# Designing a minibinder against the ZC3H12A NYN domain

The target is the RNase NYN domain of human endoribonuclease ZC3H12A.

Target sequence: LRPVVIDGSNVAMSHGNKEVFSCRGILLAVNWFLERGHTDITVFVPSWRKEQPRPDVPITDQHILRELEKKKILVFTPSRRVGGKRVVCYDDRFIVKLAYESDGIVVSNDTYRDLQGERQEWKRFIEERLLMYSFVNDKFMPPDDPLGRHGPSLDN

Starting binder: MSKKEVMKEFMEEKIEELREAEDFEDEKEYAVIDFFLALALLKSEGGTRASILNRGRDEAEEFLEEVEEASQEELVELLESYLENN

Modelled complex:
Amino acid sequence: LRPVVIDGSNVAMSHGNKEVFSCRGILLAVNWFLERGHTDITVFVPSWRKEQPRPDVPITDQHILRELEKKKILVFTPSRRVGGKRVVCYDDRFIVKLAYESDGIVVSNDTYRDLQGERQEWKRFIEERLLMYSFVNDKFMPPDDPLGRHGPSLDN
Amino acid sequence: MSKKEVMKEFMEEKIEELREAEDFEDEKEYAVIDFFLALALLKSEGGTRASILNRGRDEAEEFLEEVEEASQEELVELLESYLENN
């Protein structure tokens, strides 16, 4: 089975309907892969997500992040500051590069268009190894393609 | 591009970000941690990706304590040395 790299922010926001960072969504995705025998699962989440929640930046089930970190599944990515304010970093680069390095799968509904434009190797990799998904309530649902030609193969 | 070359290129990007940083203290932790995550993958001998990366983050935090007083230029030179030796 190929290594699985999960864009934690993408999954959490998708489960939270783009309104809430729902850590439960991350757990649902992780469990989907664990139940299918995947052992090399990495979730990336920015480290500022473990800080005290602000009212205007809602997050639910935040304790899940630390639990997954202790289980060696989740990795916090560093926070960047500009002028003392935390900014969104382009951690997308590390997510895609790790998956590329390990010949793995990227779980995200982000197509990483900017990264695709930087290098043909990343464009081809994303086209072949991006696993997009949907949530129906608490059910994590990656694509079902019986021919496998338009979604990534999870097998080596 | 080889798998090792991808990680080395990422490490080079982090060194350059530090070299060009306008507020070195704001960007120091970010760049060093990212550098050590890539270094951990480059040097990995076994284990899951997440376990390797978590160990790399721990090593980065120890390194940051050791270089707490390093100047911007001194830190860049140290990281360049790490890159050349791997």

All structures and outcomes here are computed predictions of the interface, untested by experiment.

## The binder's N-terminus and helix 2

Round 1 tried Met1Gly/Asp34Gln in the binder, and the ranking stayed about level. Gly1 gave up contacts with the target's Tyr100 and Arg119. Gln34 still lay against target Pro78, but no longer put a negative charge beside target Asp91. Either both swaps mattered little or their effects cancelled.

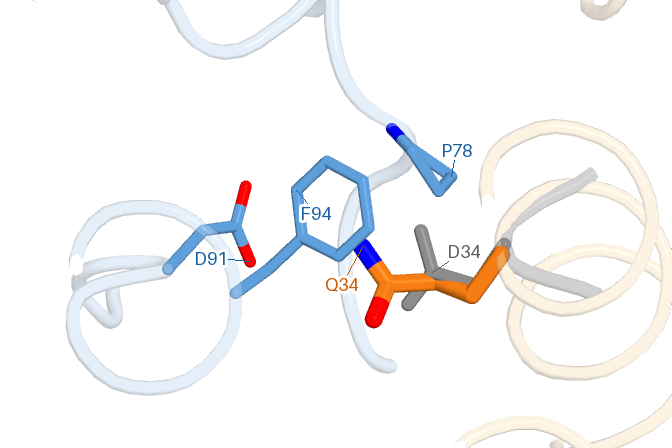
Asp34Gln near target Pro78, Asp91 and Phe94, with the old side chain gray, the new one orange and target residues blue. These views use one predicted model apiece and draw its polar contacts as dashes; only those that persist from model to model count as bonds in the text.

Leu41Tyr/Asn54Ala, in round 2, ranked far lower. Leu41 had rested on the target's Phe94 and Leu98; the longer, more polar tyrosine left Phe94 and hydrogen-bonded to target Glu101. In helix 3, Ala54 could not replace asparagine's hydrogen bond to the target's Leu74 backbone. Either loss could have contributed.

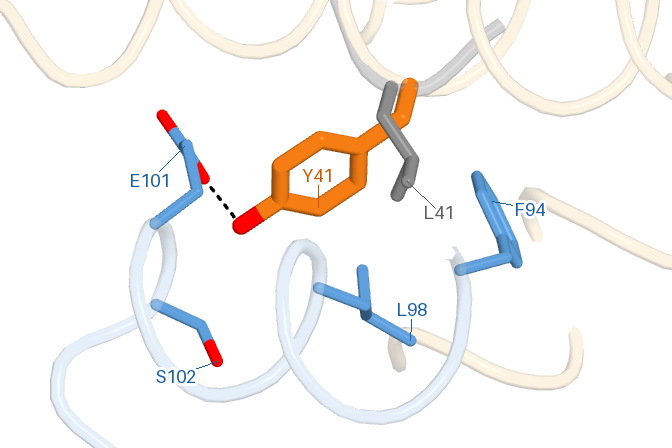
Leu41Tyr near target Phe94, Leu98 and Glu101.

## The binder's helices 1 and 3

Round 3, Glu9Asp/Leu53Tyr, was expected to hurt badly, and no reliable bound arrangement emerged. Glu9 had formed a salt bridge with target Arg119, while Leu53 had nestled against target Phe44, Val75 and Phe94. Tyrosine may be too bulky for that hydrophobic patch, though the shorter acid was also a suspect.

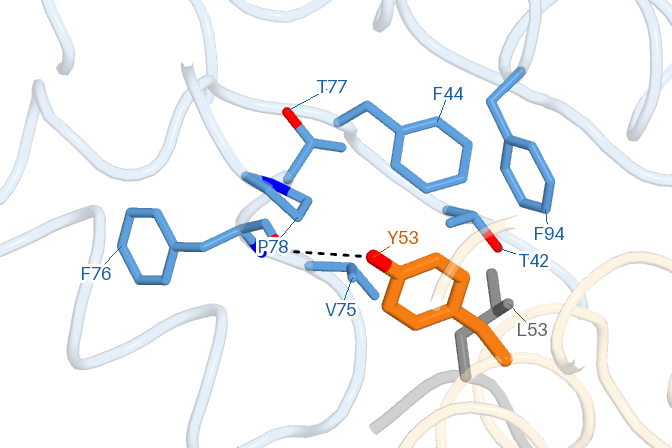
Leu53Tyr among target Phe44, Val75 and Phe94.

With Glu13Val/Leu37Val, round 4 fell far down the ranking and could not be placed on the target with confidence. The swaps removed an acid paired with target Arg93 and Lys97 and shortened a side chain touching target Phe94. Valine also suits helices less well than either original residue.

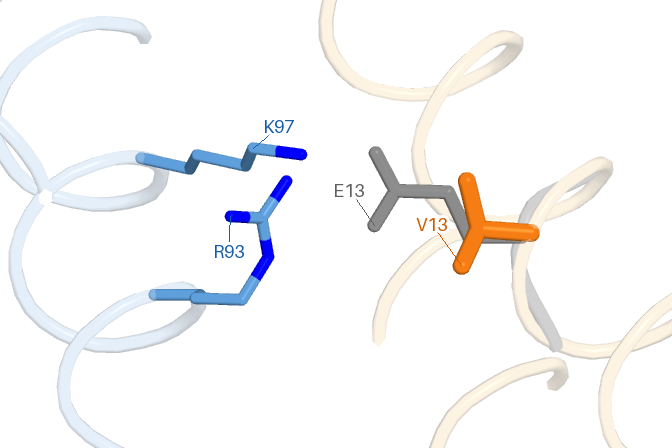
Glu13Val near target Arg93 and Lys97, with the variant laid onto the earlier design's pose.

Round 5 introduced Val6Trp/Glu13Trp and ranked much lower. Both tryptophans leaned on target Lys97, but position 13 lost its salt bridges and position 6 its contact with target Tyr100. The binder's Met1 also came away. Large rings apparently made poor substitutes for a compact side chain and a complementary charge.

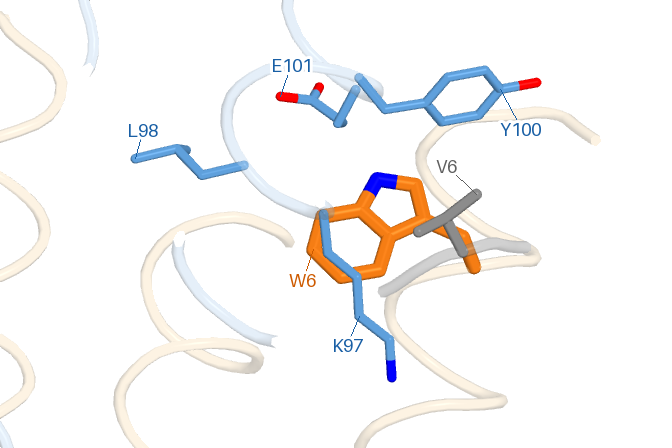
Val6Trp near target Lys97, Tyr100 and Glu101.

Lys14Glu/Asn54Gln made little difference to the ranking in round 6. Neither residue at position 14 held a steady contact. The longer Gln54 kept the bond to the target's Leu74 backbone and added others to Lys72 and the Glu69 backbone. These brought the pair no net gain, so the starting sequence remained the working design.

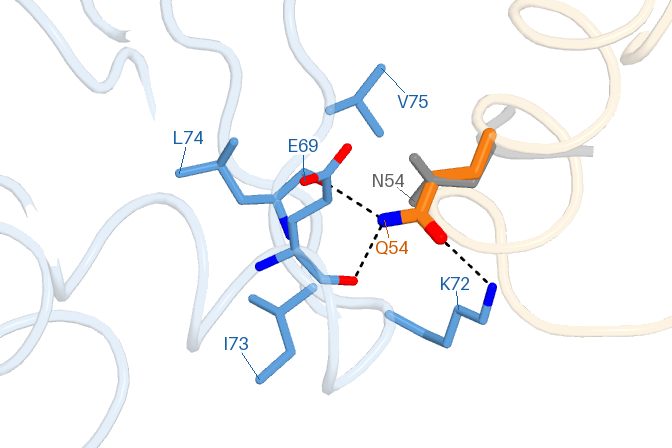
Asn54Gln near target Glu69, Lys72 and Leu74.

In round 7, Glu13Leu/Asn54Arg was expected to hurt greatly, leaving the binder's placement uncertain. Leucine could not reproduce Glu13's salt bridges, and Arg54 would have brought positive charge near target Lys72. Every replacement of Glu13 had now accompanied a large drop, although always alongside another swap.

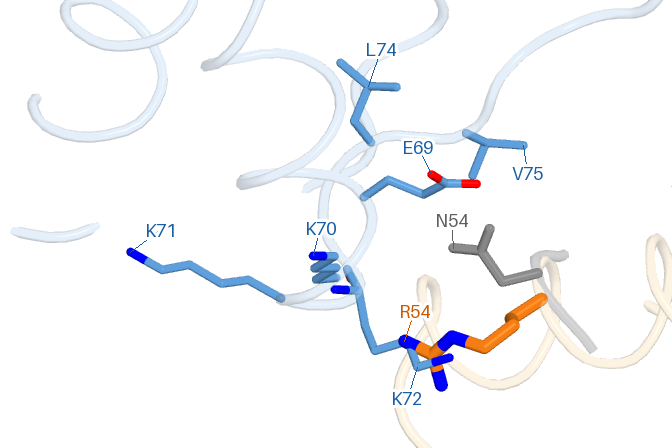
Asn54Arg near target Glu69, Lys72 and Leu74, with the variant laid onto the earlier design's pose.

## Along the binder's helix 1 and its neighbor

Round 8 brought Lys3Arg/Asp34Met, which ranked higher and became the working design. Lys3 had only lain against target Glu101; arginine added a hydrogen bond to the target's Tyr100 backbone and a salt bridge to Asp103. Met34 removed the acid near target Asp91 and touched both Pro78 and Phe94. Removing that charge had not sufficed in round 1, so hydrophobic contact, the arginine or both probably mattered.

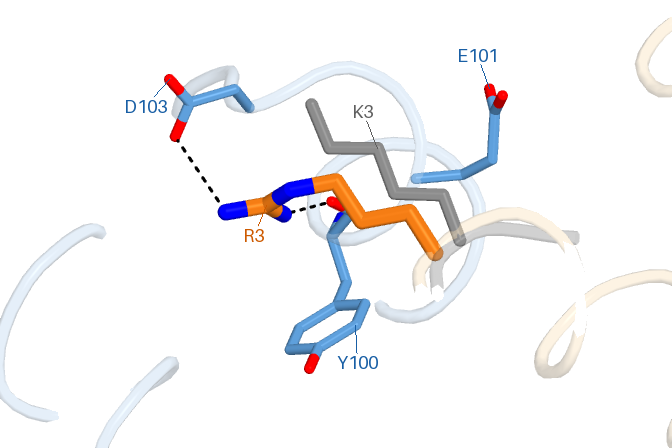
Lys3Arg near target Tyr100, Glu101 and Asp103.

Met1Phe/Met34Trp left the ranking essentially unchanged in round 9. Phe1 spread onto the target's Glu121 and Trp122 but lost the backbone hydrogen bond to Tyr100. Trp34 added target Thr77 and Asp91, while the binder's Leu37 slipped off Phe94. The larger rings seemed to trade one contact for another.

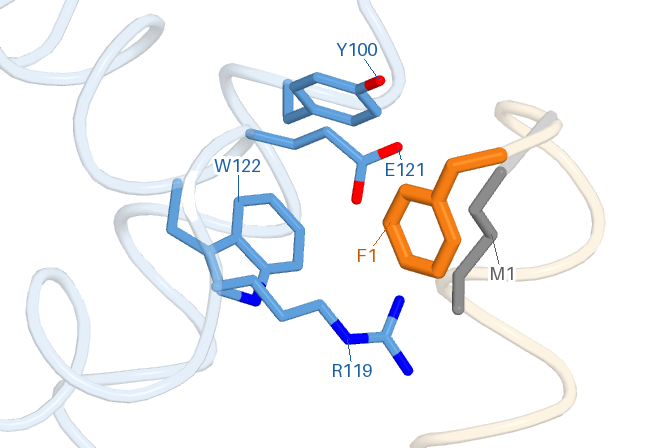
Met1Phe near target Tyr100, Arg119, Glu121 and Trp122.

Round 10, Lys14Met/Asn54Gln, was expected to help, and both swaps joined the working design. Where lysine had made no lasting contact, Met14 settled against target Tyr90, as did the binder's Phe10. Gln54 repeated its bonds from round 6. That earlier tie suggests that covering Tyr90 was important, but the background had changed and neither swap was tried alone.

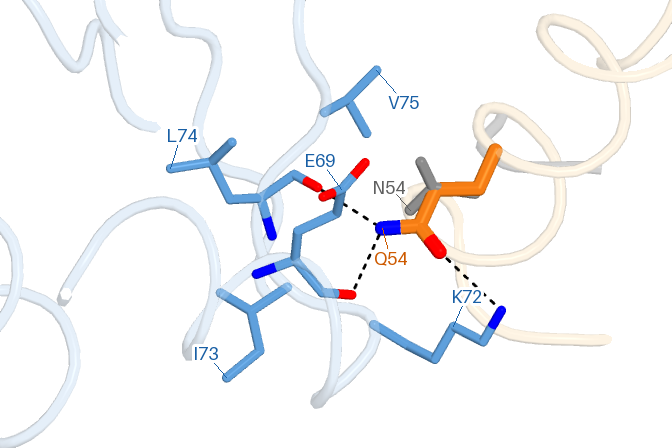
Asn54Gln beside target Glu69, Lys72 and Leu74.

Glu9Val/Asp26Ser ranked level with the working design in round 11. Val9 gave up salt bridges to target Lys97 and Arg119, and Ser26 lay against target Arg81 as aspartate had. Glu9's charge thus looked dispensable, which shifted suspicion for round 3 toward Leu53Tyr.

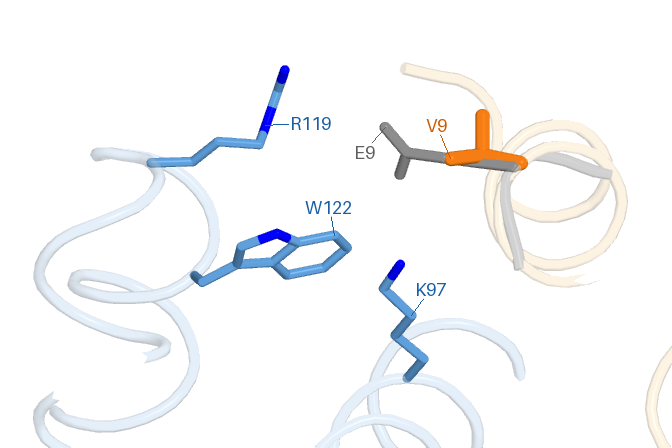
Glu9Val near target Lys97, Arg119 and Trp122.

## The binder's helices 2 and 3 and the target's strands

For round 12, Ala38Ser/Arg57Phe, the ranking dropped sharply. Position 38 only grazed target Phe94, before and after. Phe57 touched target Val75 and Pro78 but could not supply arginine's hydrogen bond to the Phe76 backbone. The binder's Tyr30 also lost its hydrogen bonds to target Asp91, so lost polar anchoring was a plausible cause.

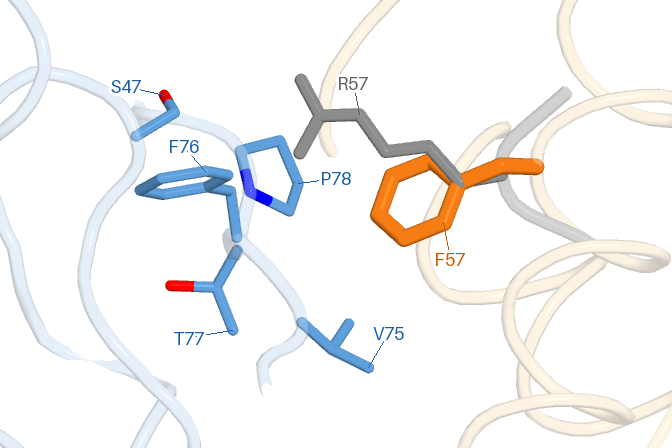
Arg57Phe near target Val75, Phe76 and Pro78.

Round 13 combined Ile33Val/Ala50Leu and ranked lower. Val33 still touched target Pro78. Leu50 reached more target residues than alanine had, adding Lys72 and Val75, but backbone hydrogen bonds from binder position 50 to target Thr42 and from binder Arg49 to target Asp40 disappeared. The extra bulk may have pushed the helix away from the strand.

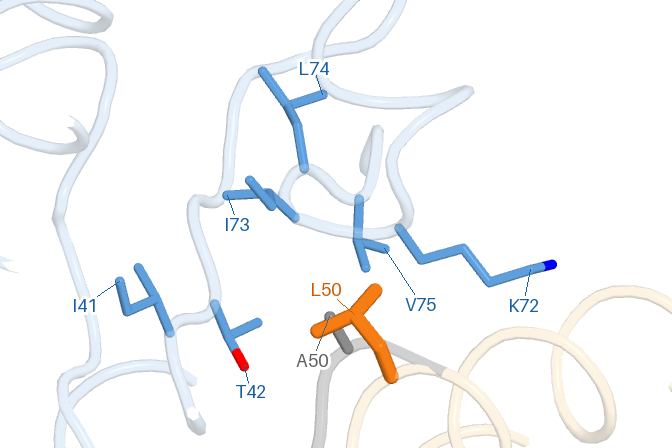
Ala50Leu near target Thr42, Lys72, Ile73 and Val75.

Glu17Ala/Asp26Lys, in round 14, was expected neither to help nor to hurt. Ala17 still touched target Tyr90, without glutamate's hydrogen bond to it or salt bridge to target Arg80. Lys26 stayed against target Arg81 despite the charge reversal. Charge seemed to count for little along this edge.

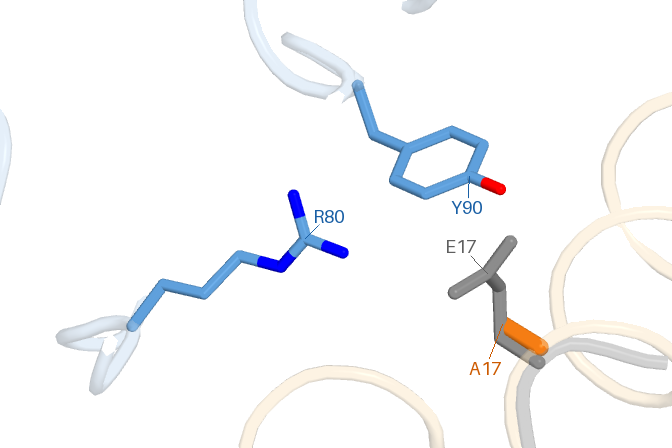
Glu17Ala near target Arg80 and Tyr90.

Round 15 tested Glu27Gln/Met34Phe, and the rank barely moved. Gln27 lost the salt bridge to target Arg80. Phe34 kept methionine's contacts and added target Thr77, Tyr90 and Asp91, while binder Tyr30 lost its bond to the Asp91 backbone. As in round 9, a ring at position 34 came with no overall advantage.

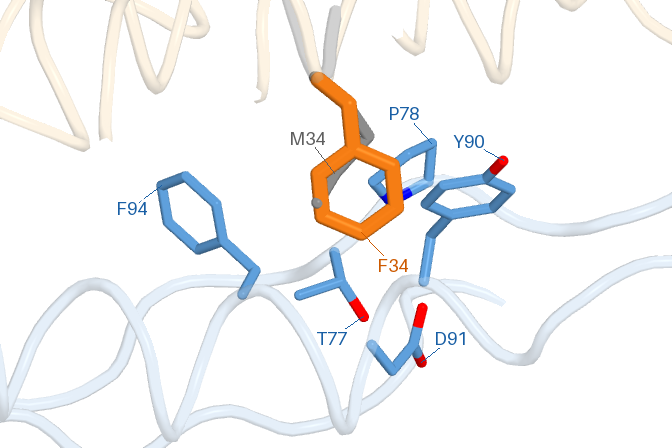
Met34Phe among target Thr77, Pro78, Tyr90, Asp91 and Phe94.

Leu37Trp/Ala50Ser ranked about the same in round 16. Trp37 extended from target Phe94 onto Phe44, Val75, Thr77 and Pro78. Unlike leucine, the small Ser50 preserved the backbone bond to target Thr42, and it added one to the Lys72 backbone. Binder Gln54 lost its hold on target Glu69 and Lys72, perhaps offsetting these gains.

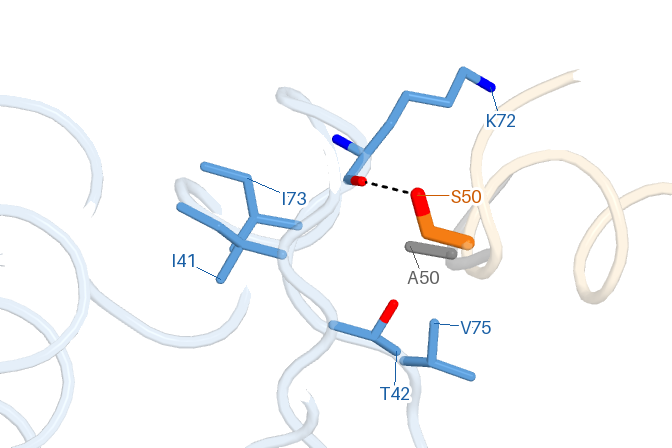
Ala50Ser near target Thr42, Lys72 and Ile73.

Round 17, Leu41Tyr/Ala50Leu, was expected to hurt severely. Tyr41 again left target Phe94, and the binder's backbone bonds to target Asp40 and Thr42 again vanished. The drop exceeded round 13's and echoed round 2's, suggesting that tyrosine was a liability at position 41.

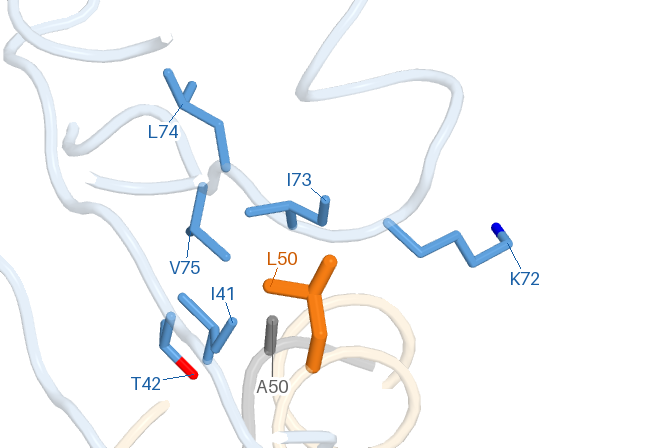
Ala50Leu beside target Thr42, Lys72, Ile73 and Val75.

Arg49His/Ala50Leu ranked lower in round 18. His49 kept the backbone bond to target Asp40 but lacked arginine's salt bridge to it. Leu50 once more lost the bond to target Thr42, and binder Gln54's bonds to target Glu69 and Lys72 broke. The recurring pattern pointed to crowding at position 50.

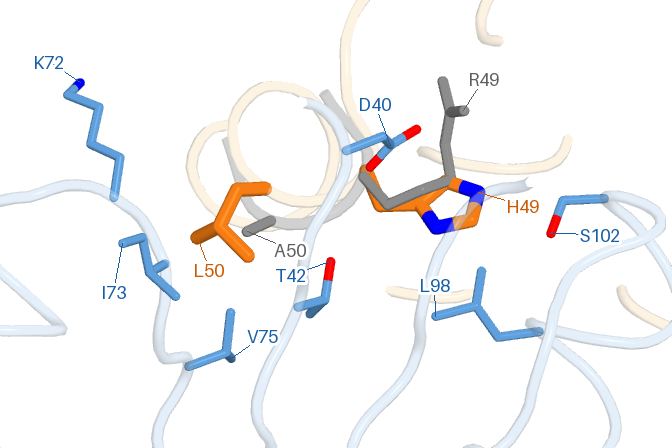
Arg49His/Ala50Leu near target Asp40, Thr42, Ile73 and Leu98.

## The whole interface

The best design overall came from round 10 and carried Lys3Arg/Lys14Met/Asp34Met/Asn54Gln. It ranked far higher than the start, with a confidently predicted interface.

Final binder: MSRKEVMKEFMEEMIEELREAEDFEDEKEYAVIMFFLALALLKSEGGTRASILQRGRDEAEEFLEEVEEASQEELVELLESYLENN

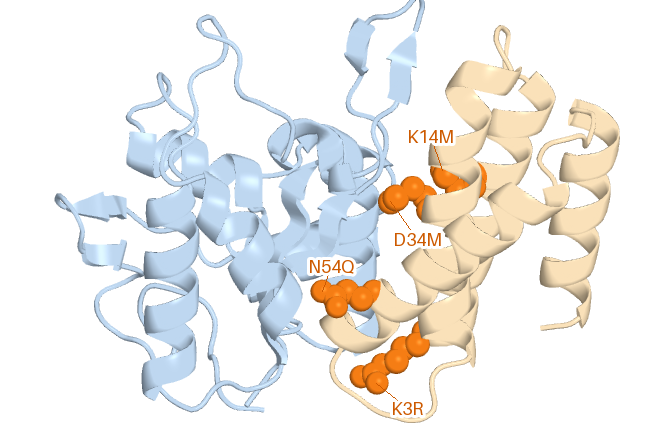
The whole final complex, with the target pale blue, the binder pale orange and side chains differing from the start as orange spheres.

## What this target wants from a binder

The predictions favor hydrophobic cover around the target's Phe94, supplied by binder Phe10, Met34, Leu37, Leu41 and Leu53, with Met14 on target Tyr90. Large rings were tolerated at binder positions 34 and 37, but designs with tyrosine at 41 or 53 ranked far lower.

Along the target's strands, they favor a small residue at binder position 50, preserving the backbone bond to target Thr42. Nearby, binder Arg49 pairs with target Asp40, while Gln54 and Arg57 donate hydrogen bonds to the target's Leu74 and Phe76 backbones.

They also favor an acid at binder position 13, facing target Arg93 and Lys97, and arginine at position 3 near target Glu101. The acids at binder positions 9, 17, 26 and 27 appeared replaceable.

Because swaps came in pairs, these preferences are inferences. The changes to avoid are removing binder Glu13, enlarging positions 6, 41, 50 or 53, and trading hydrogen bonds to the target's backbone for extra hydrophobic contact.